Worked Example: Antibody Substitutions Against Arsenate Reductase

The target is arsenate reductase from Bacteria.

Target sequence: MQEITIYHNPRCSKSRQTVELLQSKGINLVIIEYLKTPLNMEQLKTLRSHFILKDFVRTNEPIFKKLELSLDNEVEVLQAMQKEPILMQRPIITFKNKAIIGRPPEKVLELFD

Starting antibody Fv, heavy and light chains, each numbered sequentially: VH: EVQLVESGGGLVQPGGSLRLSCAASGFDSGPSLAHWVRQAPGKGLEWVGLINMNRGTAIYDPKFQDRATISADNSKNTAYLQMNSLRAEDTAVYYCARRQRSSLKYWGQGTLVTVSS VL: DIQMTQSPSSLSASVGDRVTITCRASRDVSILLNWYQQKPGKAPKVLIYYADILQEGVPSRFSGSGSGTDYTLTISSLQPEDFATYYCLQTYSDPSTFGQGTKVEIK

Backbone model:
């Protein structure tokens, strides 16, 4: 049976609200705290493939500016994200071969039709 | 094994300059941001500035902006701190550090600069 | 600049005590708040990053909490090796700024 996975930051209100919403529907989640358990480049590329780069990256983070990143250089952005996972947008929910960003949290219900 | 080694400390006269080096080893594709932090005797930690090792761009605490220069030689995996117009209050242990994730994870053991007649 | 105000400046405690150190930022630092331990003559060592994530190899008696402007480091049962000076550091905004430090001494 394919699992529903959430890439979660418990310090983020939208991320917490998405967990609560999915659990209220009786859904068992695989929760990945990506700040604690670093994603490798293969995992990042897989997640990235579901979204436009602008939506996948938190470009307003000061670290984005400090590293002088540009959305024109996807490879550099993903390499930086592996080292600075705060750069990744959250929460990300995956089910089967679909993924969605839970912003707003209710959007994740689209995974079910 | 990741190692950072500072060098270039010592005794300097007031009005003089210092040029410190921070050589890194053990990184395959190490952290891009190198920081300089100092600590005067008996005092707390004070952030001086950073450099993006890949781009060469430096950022400073404003109190050092007009007399400090941070630079890098990426081919040697080495960052540098130059400070001019030194005063007695610049006496400190100078540390370099490399950022990984949100923190200064890797530190050198520091090099002492003493500004005295 | 973001000012980091650390409390207390020093404290005395016995082995086994619960110790709490606070750090207040003048503006929101969005959990980009780190805690460091420094022993005399040594470089600082990171204990906690992202406000509450324990650095690998750091004992579980250390924990961090907080968000926004208010952050706390807790040592649940103080050990002899924990007598040191503790600093917070915000790495959200430039310049990065340290708190003034908290010296933890044996009672």
């Amino acid at each position: 049976m394919q699992e529903i996975t959430i890439y979660h930051n418990p310090r983020c209100s939208k991320s917490r609200q998405t967990v609560e919403l999915l659990q209220s529907k009786g859904i068992n989640l695989v929760i990945i705290e990506y700040l604690k358990t670093p994603l490798n480049m293969e995992q990042l590329k897989t997640l990235r493939s579901h979204f436009i780069l602008k939506d996948f990256v938190r470009t307003n983070e000061p670290i984005f500016k400090k590293l002088e990143l540009s959305l024109d250089n996807e490879v550099e952005v993903l390499q930086a994200m592996q080292k600075e996972p705060i750069l990744m947008q959250r929460p990300i929910i995956t089910f089967k071969n679909k993924a969605i960003i839970g912003r707003p949290p209710e959007k994740v219900l689209e995974l079910f039709d | 094994e990741v190692q950072l080694v500072e060098s270039g400390g010592g005794l300097v006269q007031p009005g003089g300059s210092l040029r410190l080096s921070c050589a890194a080893s053990g990184f395959d594709s190490g952290p891009s941001l190198a920081h300089w932090v100092r600590q005067a005797p008996g005092k707390g930690l004070e952030w001086v500035g950073l450099i993006n090792m890949n781009r060469g761009t430096a950022i400073y605490d404003p109190k050092f902006q007009d007399r400090a220069t941070i630079s890098a030689d990426n081919s040697k995996n080495t960052a540098y701190l130059q400070m001019n117009s030194l005063r007695a209050e610049d006496t400190a242990v100078y540390y370099c550090a490399r950022r990984q994730r949100s923190s200064l994870k890797y530190w050198g053991q520091g090099t002492l600069v003493t500004v005295s007649s | 600049d973001i000012q980091m105000t650390q409390s207390p400046s020093s404290l005395s405690a016995s082995v086994g005590d619960r110790v709490t150190i606070t750090c207040r930022a003048s503006r929101d630092v969005s959990i980009l708040l780190n805690w460091y331990q420094q022993k005399p003559g040594k470089a600082p060592k990171v204990l906690i990053y992202y406000a509450d994530i324990l650095q690998e190899g750091v004992p579980s008696r250390f924990s961090g909490s907080g968000s926004g402007t208010d952050y706390t480091l807790t040592i649940s049962s103080l050990q002899p090796e924990d007598f040191a000076t503790y600093y917070c550091l915000q790495t959200y905004s430039d310049p990065s700024t340290f708190g003034q430090g908290t010296k933890v001494e044996i009672k």

Every structure and every binding outcome below is a prediction computed from modeled complexes of target and binder, not a laboratory measurement.

1. The first mutant carries heavy R55F with light L32I/Y49R/Y92Q. In the starting design, the first reference, heavy R55 lies against target E68 and forms a salt bridge with E76. Light Y92 packs on P62, while light L32 and Y49 only brush E61 and L35. The combined substitution is predicted to make binding far weaker. The model settles on no reliable arrangement for the mutant, so no new contacts can be read. One likely factor is that phenylalanine has no charge to pair with E76. The reference is unchanged.

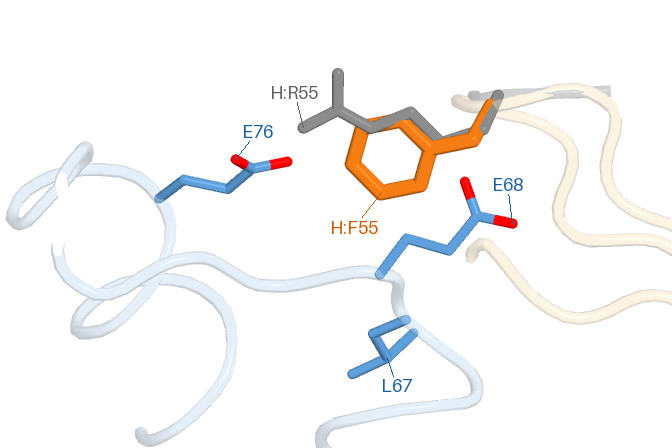
Heavy R55F laid onto the earlier pose, with the old side chain gray, the new one orange and target residues L67, E68 and E76 blue. In every panel, a dashed line is a polar contact in that particular model; the text goes by what most predictions agree on, which may be fewer bonds.

2. The next mutant combines heavy S29R/I59Q with light Y50N. Heavy S29 uses its backbone to hydrogen-bond target K83, heavy I59 has no lasting contact, and light Y50 packs on L35 and I86. What is modeled in this case is heavy S29R/I59Q with light Y50N, and it appears to impair binding to the target severely. Again the predicted pose is too uncertain to interpret. Asparagine is smaller and more polar than tyrosine, so it probably covers L35 and I86 poorly. The reference stays as it was.

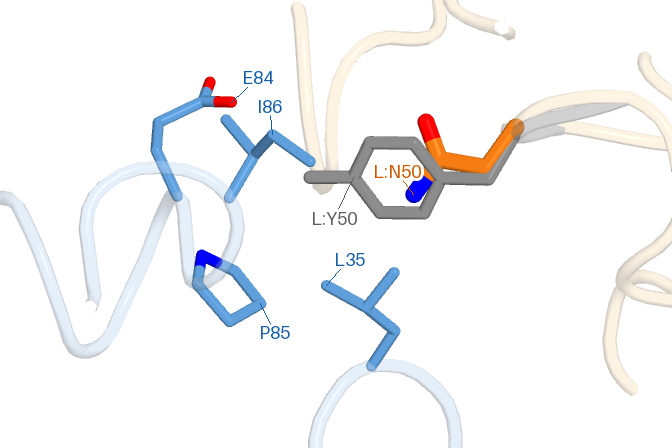
Light Y50N laid onto the earlier pose, near target residues L35, E84, P85 and I86.

3. Here heavy S29R/L33W joins light Y49G/D94E. Heavy S29 makes its backbone hydrogen bond to K83, and heavy L33 packs on K66 and L67. Light Y49 grazes L35, and light D94 forms a salt bridge with K66. If the binder takes on these four changes, its engagement with the target will likely be greatly impaired. No dependable pose emerges. Arginine at heavy 29 may bring positive charge too near K83, though the other changes could matter as much. The reference is kept.

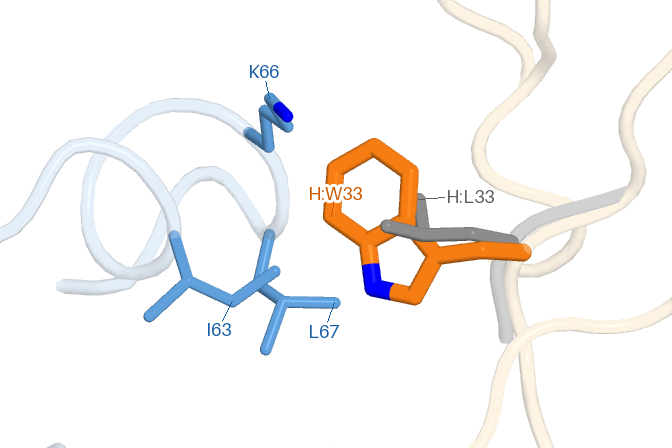
Heavy L33W laid onto the earlier pose, near target residues I63, K66 and L67.

4. A single substitution follows, light I53F. Light I53 packs on target L35 and on the side chain of K36. If light I53F were made, binding of this binder to the target would probably be badly compromised. The modeled interface cannot be trusted in detail, but phenylalanine is bulkier than isoleucine and may not fit the same space. The reference does not change.

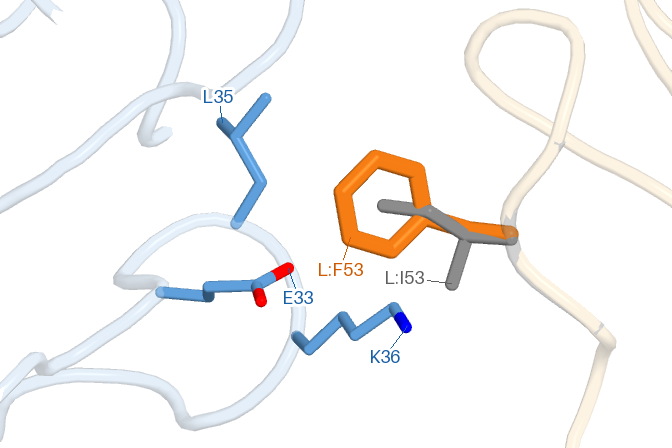
Light I53F laid onto the earlier pose, near target residues E33, L35 and K36.

5. Light Y92I is also tested alone. Light Y92 places its aromatic ring against target P62. Here's what light Y92I is predicted to do to this binder: it lowers affinity by a large step. The mutant has no well-defined pose. Isoleucine is greasy but lacks the ring, which suggests that aromatic contact with P62 matters here. The reference remains in place.

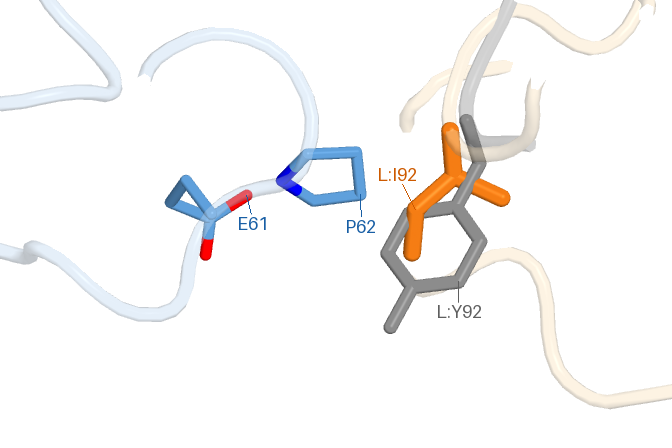
Light Y92I laid onto the earlier pose, near target residues E61 and P62.

6. This mutant has heavy G30L/S32V/N52H and light I31P. Heavy G30 offers a backbone hydrogen bond to K83, and heavy S32 just reaches L67. The side chain of heavy N52 hydrogen-bonds the backbone of K66 and L67, and light I31 packs on R11. Together these changes are predicted to make binding much weaker. The model gives no firm placement. Histidine is larger than asparagine and may not preserve the hydrogen bonds of heavy N52, but the four effects cannot be separated. The reference carries on.

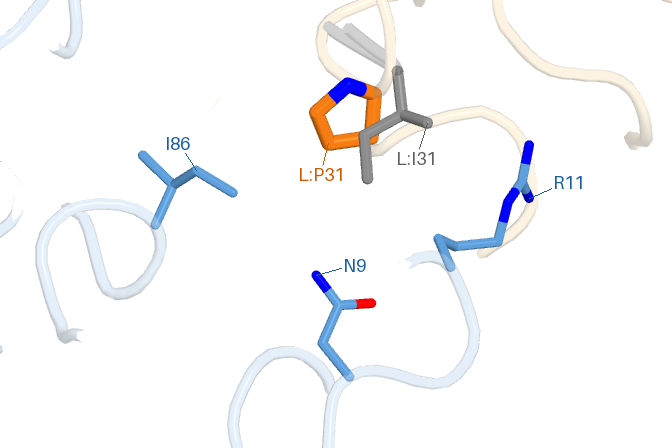
Light I31P laid onto the earlier pose, near target residues N9, R11 and I86.

7. Heavy R55Y/R101L is combined with light Y50R/D52V. Heavy R55 pairs with E76. Heavy R101 packs on P38 and P85, and its backbone hydrogen-bonds K83 and E84. Light Y50 covers L35 and I86, and light D52 forms a salt bridge with R11. What is modeled in this case is all four changes at once, and they appear to impair binding to the target drastically. The pose is unresolved. Valine cannot replace the charge that light D52 offers R11, a plausible part of the loss. The reference holds.

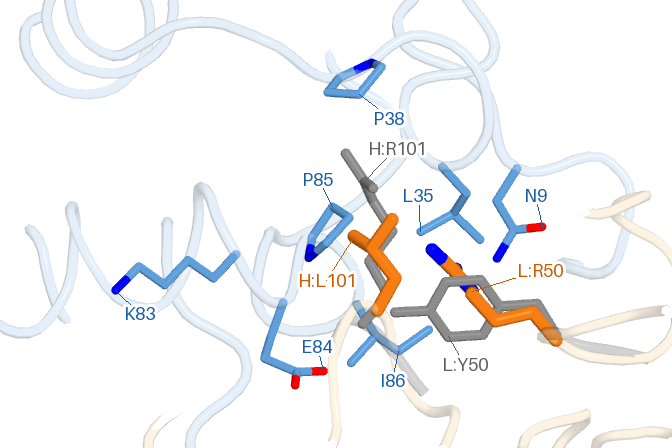
Heavy R101L and light Y50R laid onto the earlier pose, near target residues N9, L35, P38, K83, E84, P85 and I86.

8. Heavy L50V is a lone, modest trim of a side chain that has no steady contact with the target. If the binder takes on heavy L50V, its engagement with the target will likely be heavily impaired. No trustworthy pose is obtained, and the contacts of the reference do not explain so large an effect. The reference is retained.

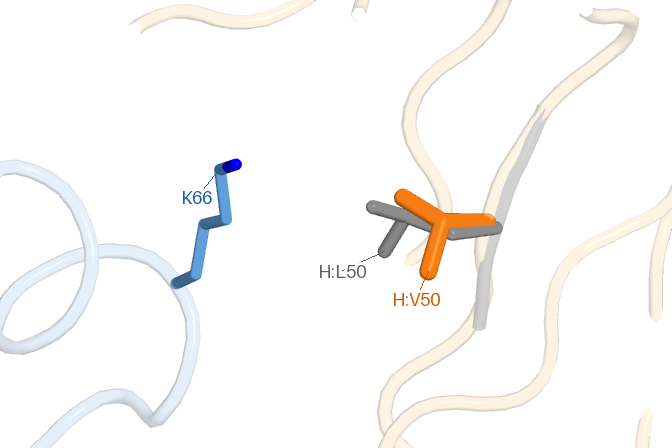
Heavy L50V laid onto the earlier pose, near target residue K66.

9. Heavy L33F/R101Y is joined to light I31E/D94Y. Heavy L33 packs on K66 and L67, while heavy R101 packs on P38 and P85 and bonds through its backbone to K83 and E84. Light I31 rests on R11, and light D94 pairs with K66. If these substitutions were made, binding of this binder to the target would probably be severely compromised. The mutant's interface is not reliably placed. Tyrosine at light 94 carries no charge to pair with K66, which may contribute. The reference stands.

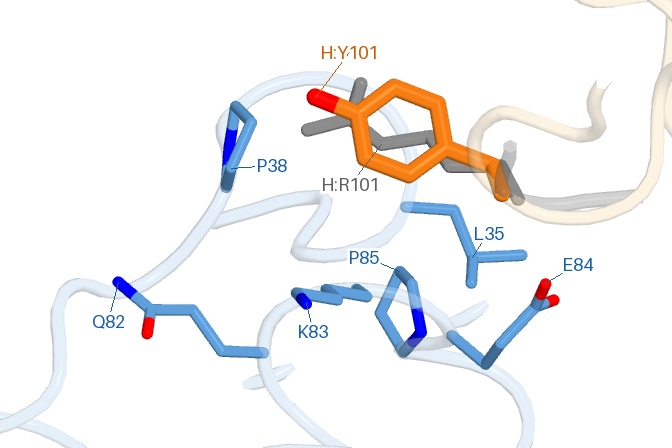
Heavy R101Y laid onto the earlier pose, near target residues L35, P38, Q82, K83, E84 and P85.

10. Heavy R101E is paired with light Y49P/S96M. Heavy R101 has the proline and backbone contacts just described; light Y49 and S96 only skim L35 and K66. Here's what the trio is predicted to do to this binder: it raises affinity. Heavy E101 still packs on P38 and keeps its backbone bond to K83. Light P49 has no steady contact, and light M96 still skims K66. Heavy P31 now packs on L67, L69 and E76, while the backbone bonds from heavy S29 and G30 to K83 disappear. The new packing of P31 may help, but no single substitution can be credited. This mutant becomes the reference.

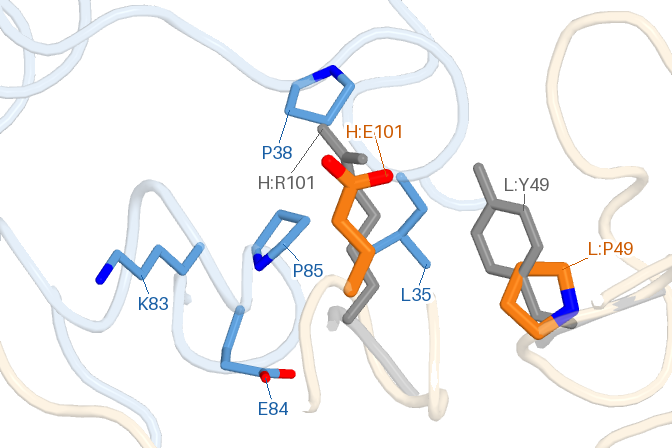
Heavy R101E and light Y49P, near target residues L35, P38, K83, E84 and P85.

11. Heavy S32D is made alone on the new reference, where heavy S32 lies at the edge of L67 and K83. Heavy S32D is predicted to make binding stronger. Heavy D32 still makes only slight contact with both residues. Heavy P31 gains packing on Q79, but light L32 loses P62 and light T91 loses its backbone bond to K66. Negative charge near K83 is a reasonable explanation, though the contacts are mixed. Heavy S32D is carried forward.

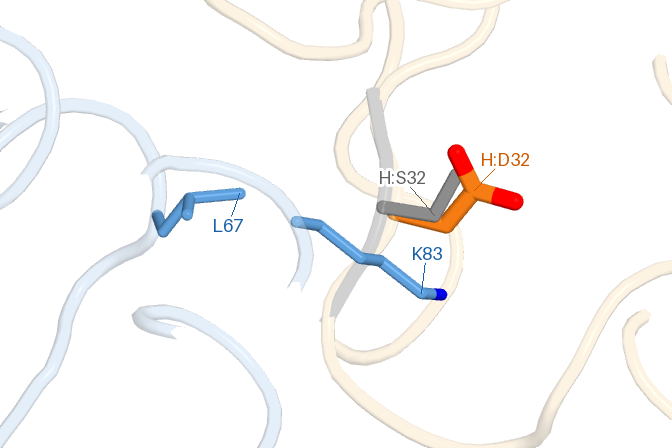
Heavy S32D, near target residues L67 and K83.

12. Light I53E returns to the position packed on L35 and K36. What is modeled in this case is light I53E, and it appears to impair binding to the target severely. This time the pose can be read: the packing is gone, and light E53 sits close to target E33. Repulsion between these two negative charges is the likely problem. The reference is unchanged.

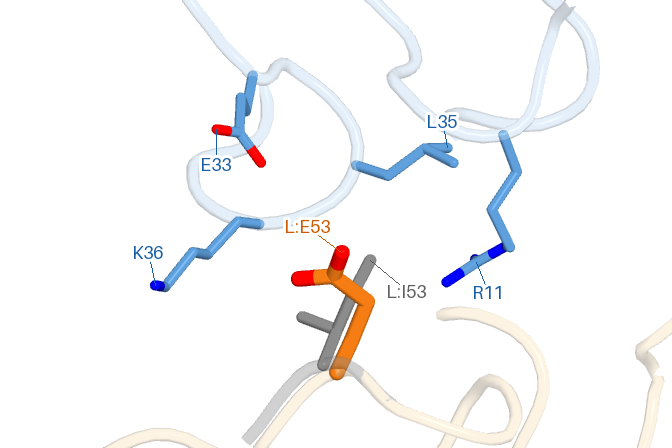
Light I53E, near target residues R11, E33, L35 and K36.

13. Heavy G30Y replaces a glycine that makes slight contact with Q79 and K83. If the binder takes on heavy G30Y, its engagement with the target will likely be strongly impaired. Heavy Y30 makes a backbone hydrogen bond to K83, and heavy D32 gains a salt bridge with the same lysine. Yet heavy P31 loses its packing on L67 and L69. The bulk of tyrosine may disturb this neighbor, at a cost the gains do not repay. The reference is kept.

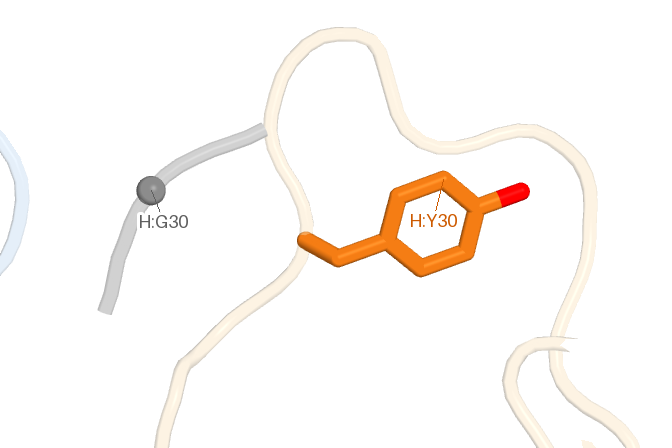
Heavy G30Y, with the old binder laid onto the new pose and no target residue close enough to be drawn.

14. Heavy R99E/Q100E/E101Q is combined with light M96D. Heavy R99 packs on I63 and pairs with E84, but lies near the like-charged K66. Heavy Q100 packs on K83, heavy E101 packs on P85 and bonds K83 through its backbone, and light M96 skims K66. If these four changes were made, binding of this binder to the target would probably be improved. Light D96 forms a salt bridge with K66, and the side chain of heavy Q101 hydrogen-bonds the backbone of L35. Heavy E100 still packs on K83, although heavy E99 now sits near E84, a like charge. Better charge pairing at K66 is a likely contributor, not an isolated cause. This mutant becomes the reference.

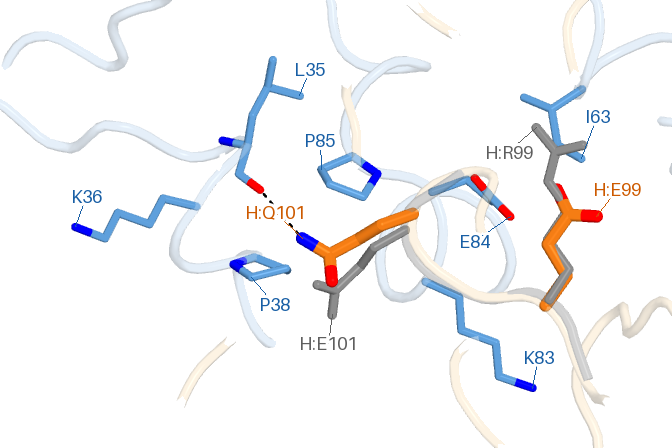
Heavy E101Q and R99E, near target residues L35, K36, P38, I63, K83, E84 and P85.

15. Light Y50L/A51V/I53L alters three neighbors. Light Y50 packs on L35, P85 and I86, and its side chain hydrogen-bonds the backbone of I86. Light A51 grazes R11, and light I53 packs on L35 and K36. Here's what the triple change is predicted to do to this binder: it lowers affinity, plainly rather than drastically. Light L53 keeps its packing and V51 still grazes R11, but L50 barely meets I86. Leucine lacks tyrosine's ring and hydroxyl, which probably accounts for part of the loss. The reference remains.

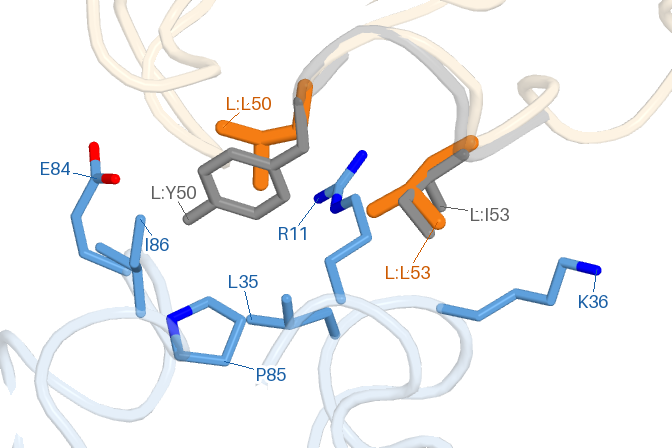
Light Y50L and I53L, near target residues R11, L35, K36, E84, P85 and I86.

16. Heavy N52Y/T57D is joined to light D94E. The side chain of heavy N52 hydrogen-bonds the backbone of L67 and also bonds E68; heavy T57 bonds E68 too, and light D94 pairs with K66. This combination is predicted to make binding far weaker. No secure pose is found. Aspartate at heavy 57 would put negative charge near E68, a possible source of repulsion. The reference is not replaced.

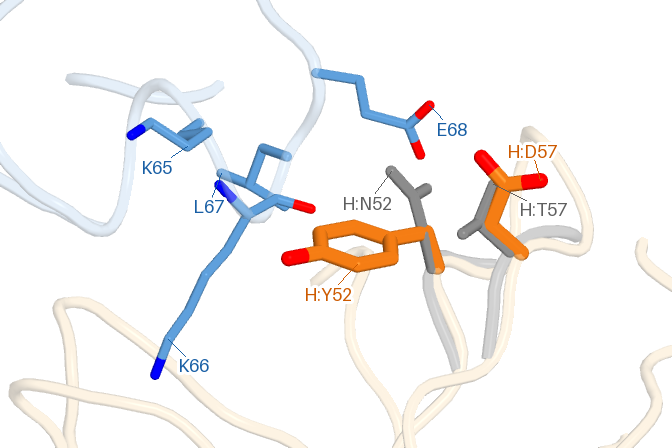
Heavy N52Y and T57D laid onto the earlier pose, near target residues K65, K66, L67 and E68.

The best design overall is therefore the mutant from paragraph 14, predicted to bind far better than the start. Relative to that start it carries heavy S32D/R99E/Q100E/R101Q and light Y49P/S96D.

Final design: VH: EVQLVESGGGLVQPGGSLRLSCAASGFDSGPDLAHWVRQAPGKGLEWVGLINMNRGTAIYDPKFQDRATISADNSKNTAYLQMNSLRAEDTAVYYCAREEQSSLKYWGQGTLVTVSS VL: DIQMTQSPSSLSASVGDRVTITCRASRDVSILLNWYQQKPGKAPKVLIPYADILQEGVPSRFSGSGSGTDYTLTISSLQPEDFATYYCLQTYSDPDTFGQGTKVEIK

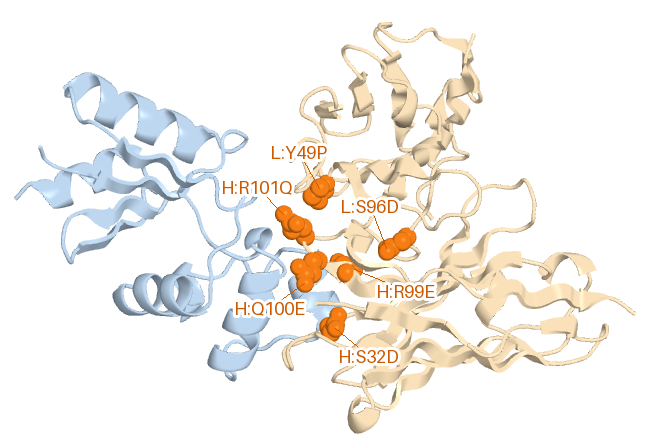
The whole final complex, with the target pale blue, the binder pale orange and the side chains that differ from the start shown as orange spheres.

What this target wants from a binder, as far as the predictions show, is charge matched to each patch and well-fitted packing between. Acids suit its lysines and arginine: light D94 and D96 face K66, and light D52 faces R11. Heavy R55 answers the acidic E76, and both aromatic replacements there fail, though always in company. Light Y92 should stay aromatic against P62, and light I53 should stay apolar and no bulkier, since phenylalanine and glutamate each fail alone. Light Y50 favors tyrosine over L35, P85 and I86. Heavy N52 and T57 suit small polar side chains near L67 and E68, while heavy P31 and L33 supply apolar packing around L67. At heavy 101, glutamate and then glutamine appear in improved designs, but only alongside other changes. The predictions favor avoiding bulk at heavy G30, acid at light 53 near E33, and even a small trim at heavy L50, whose importance the contacts leave unexplained.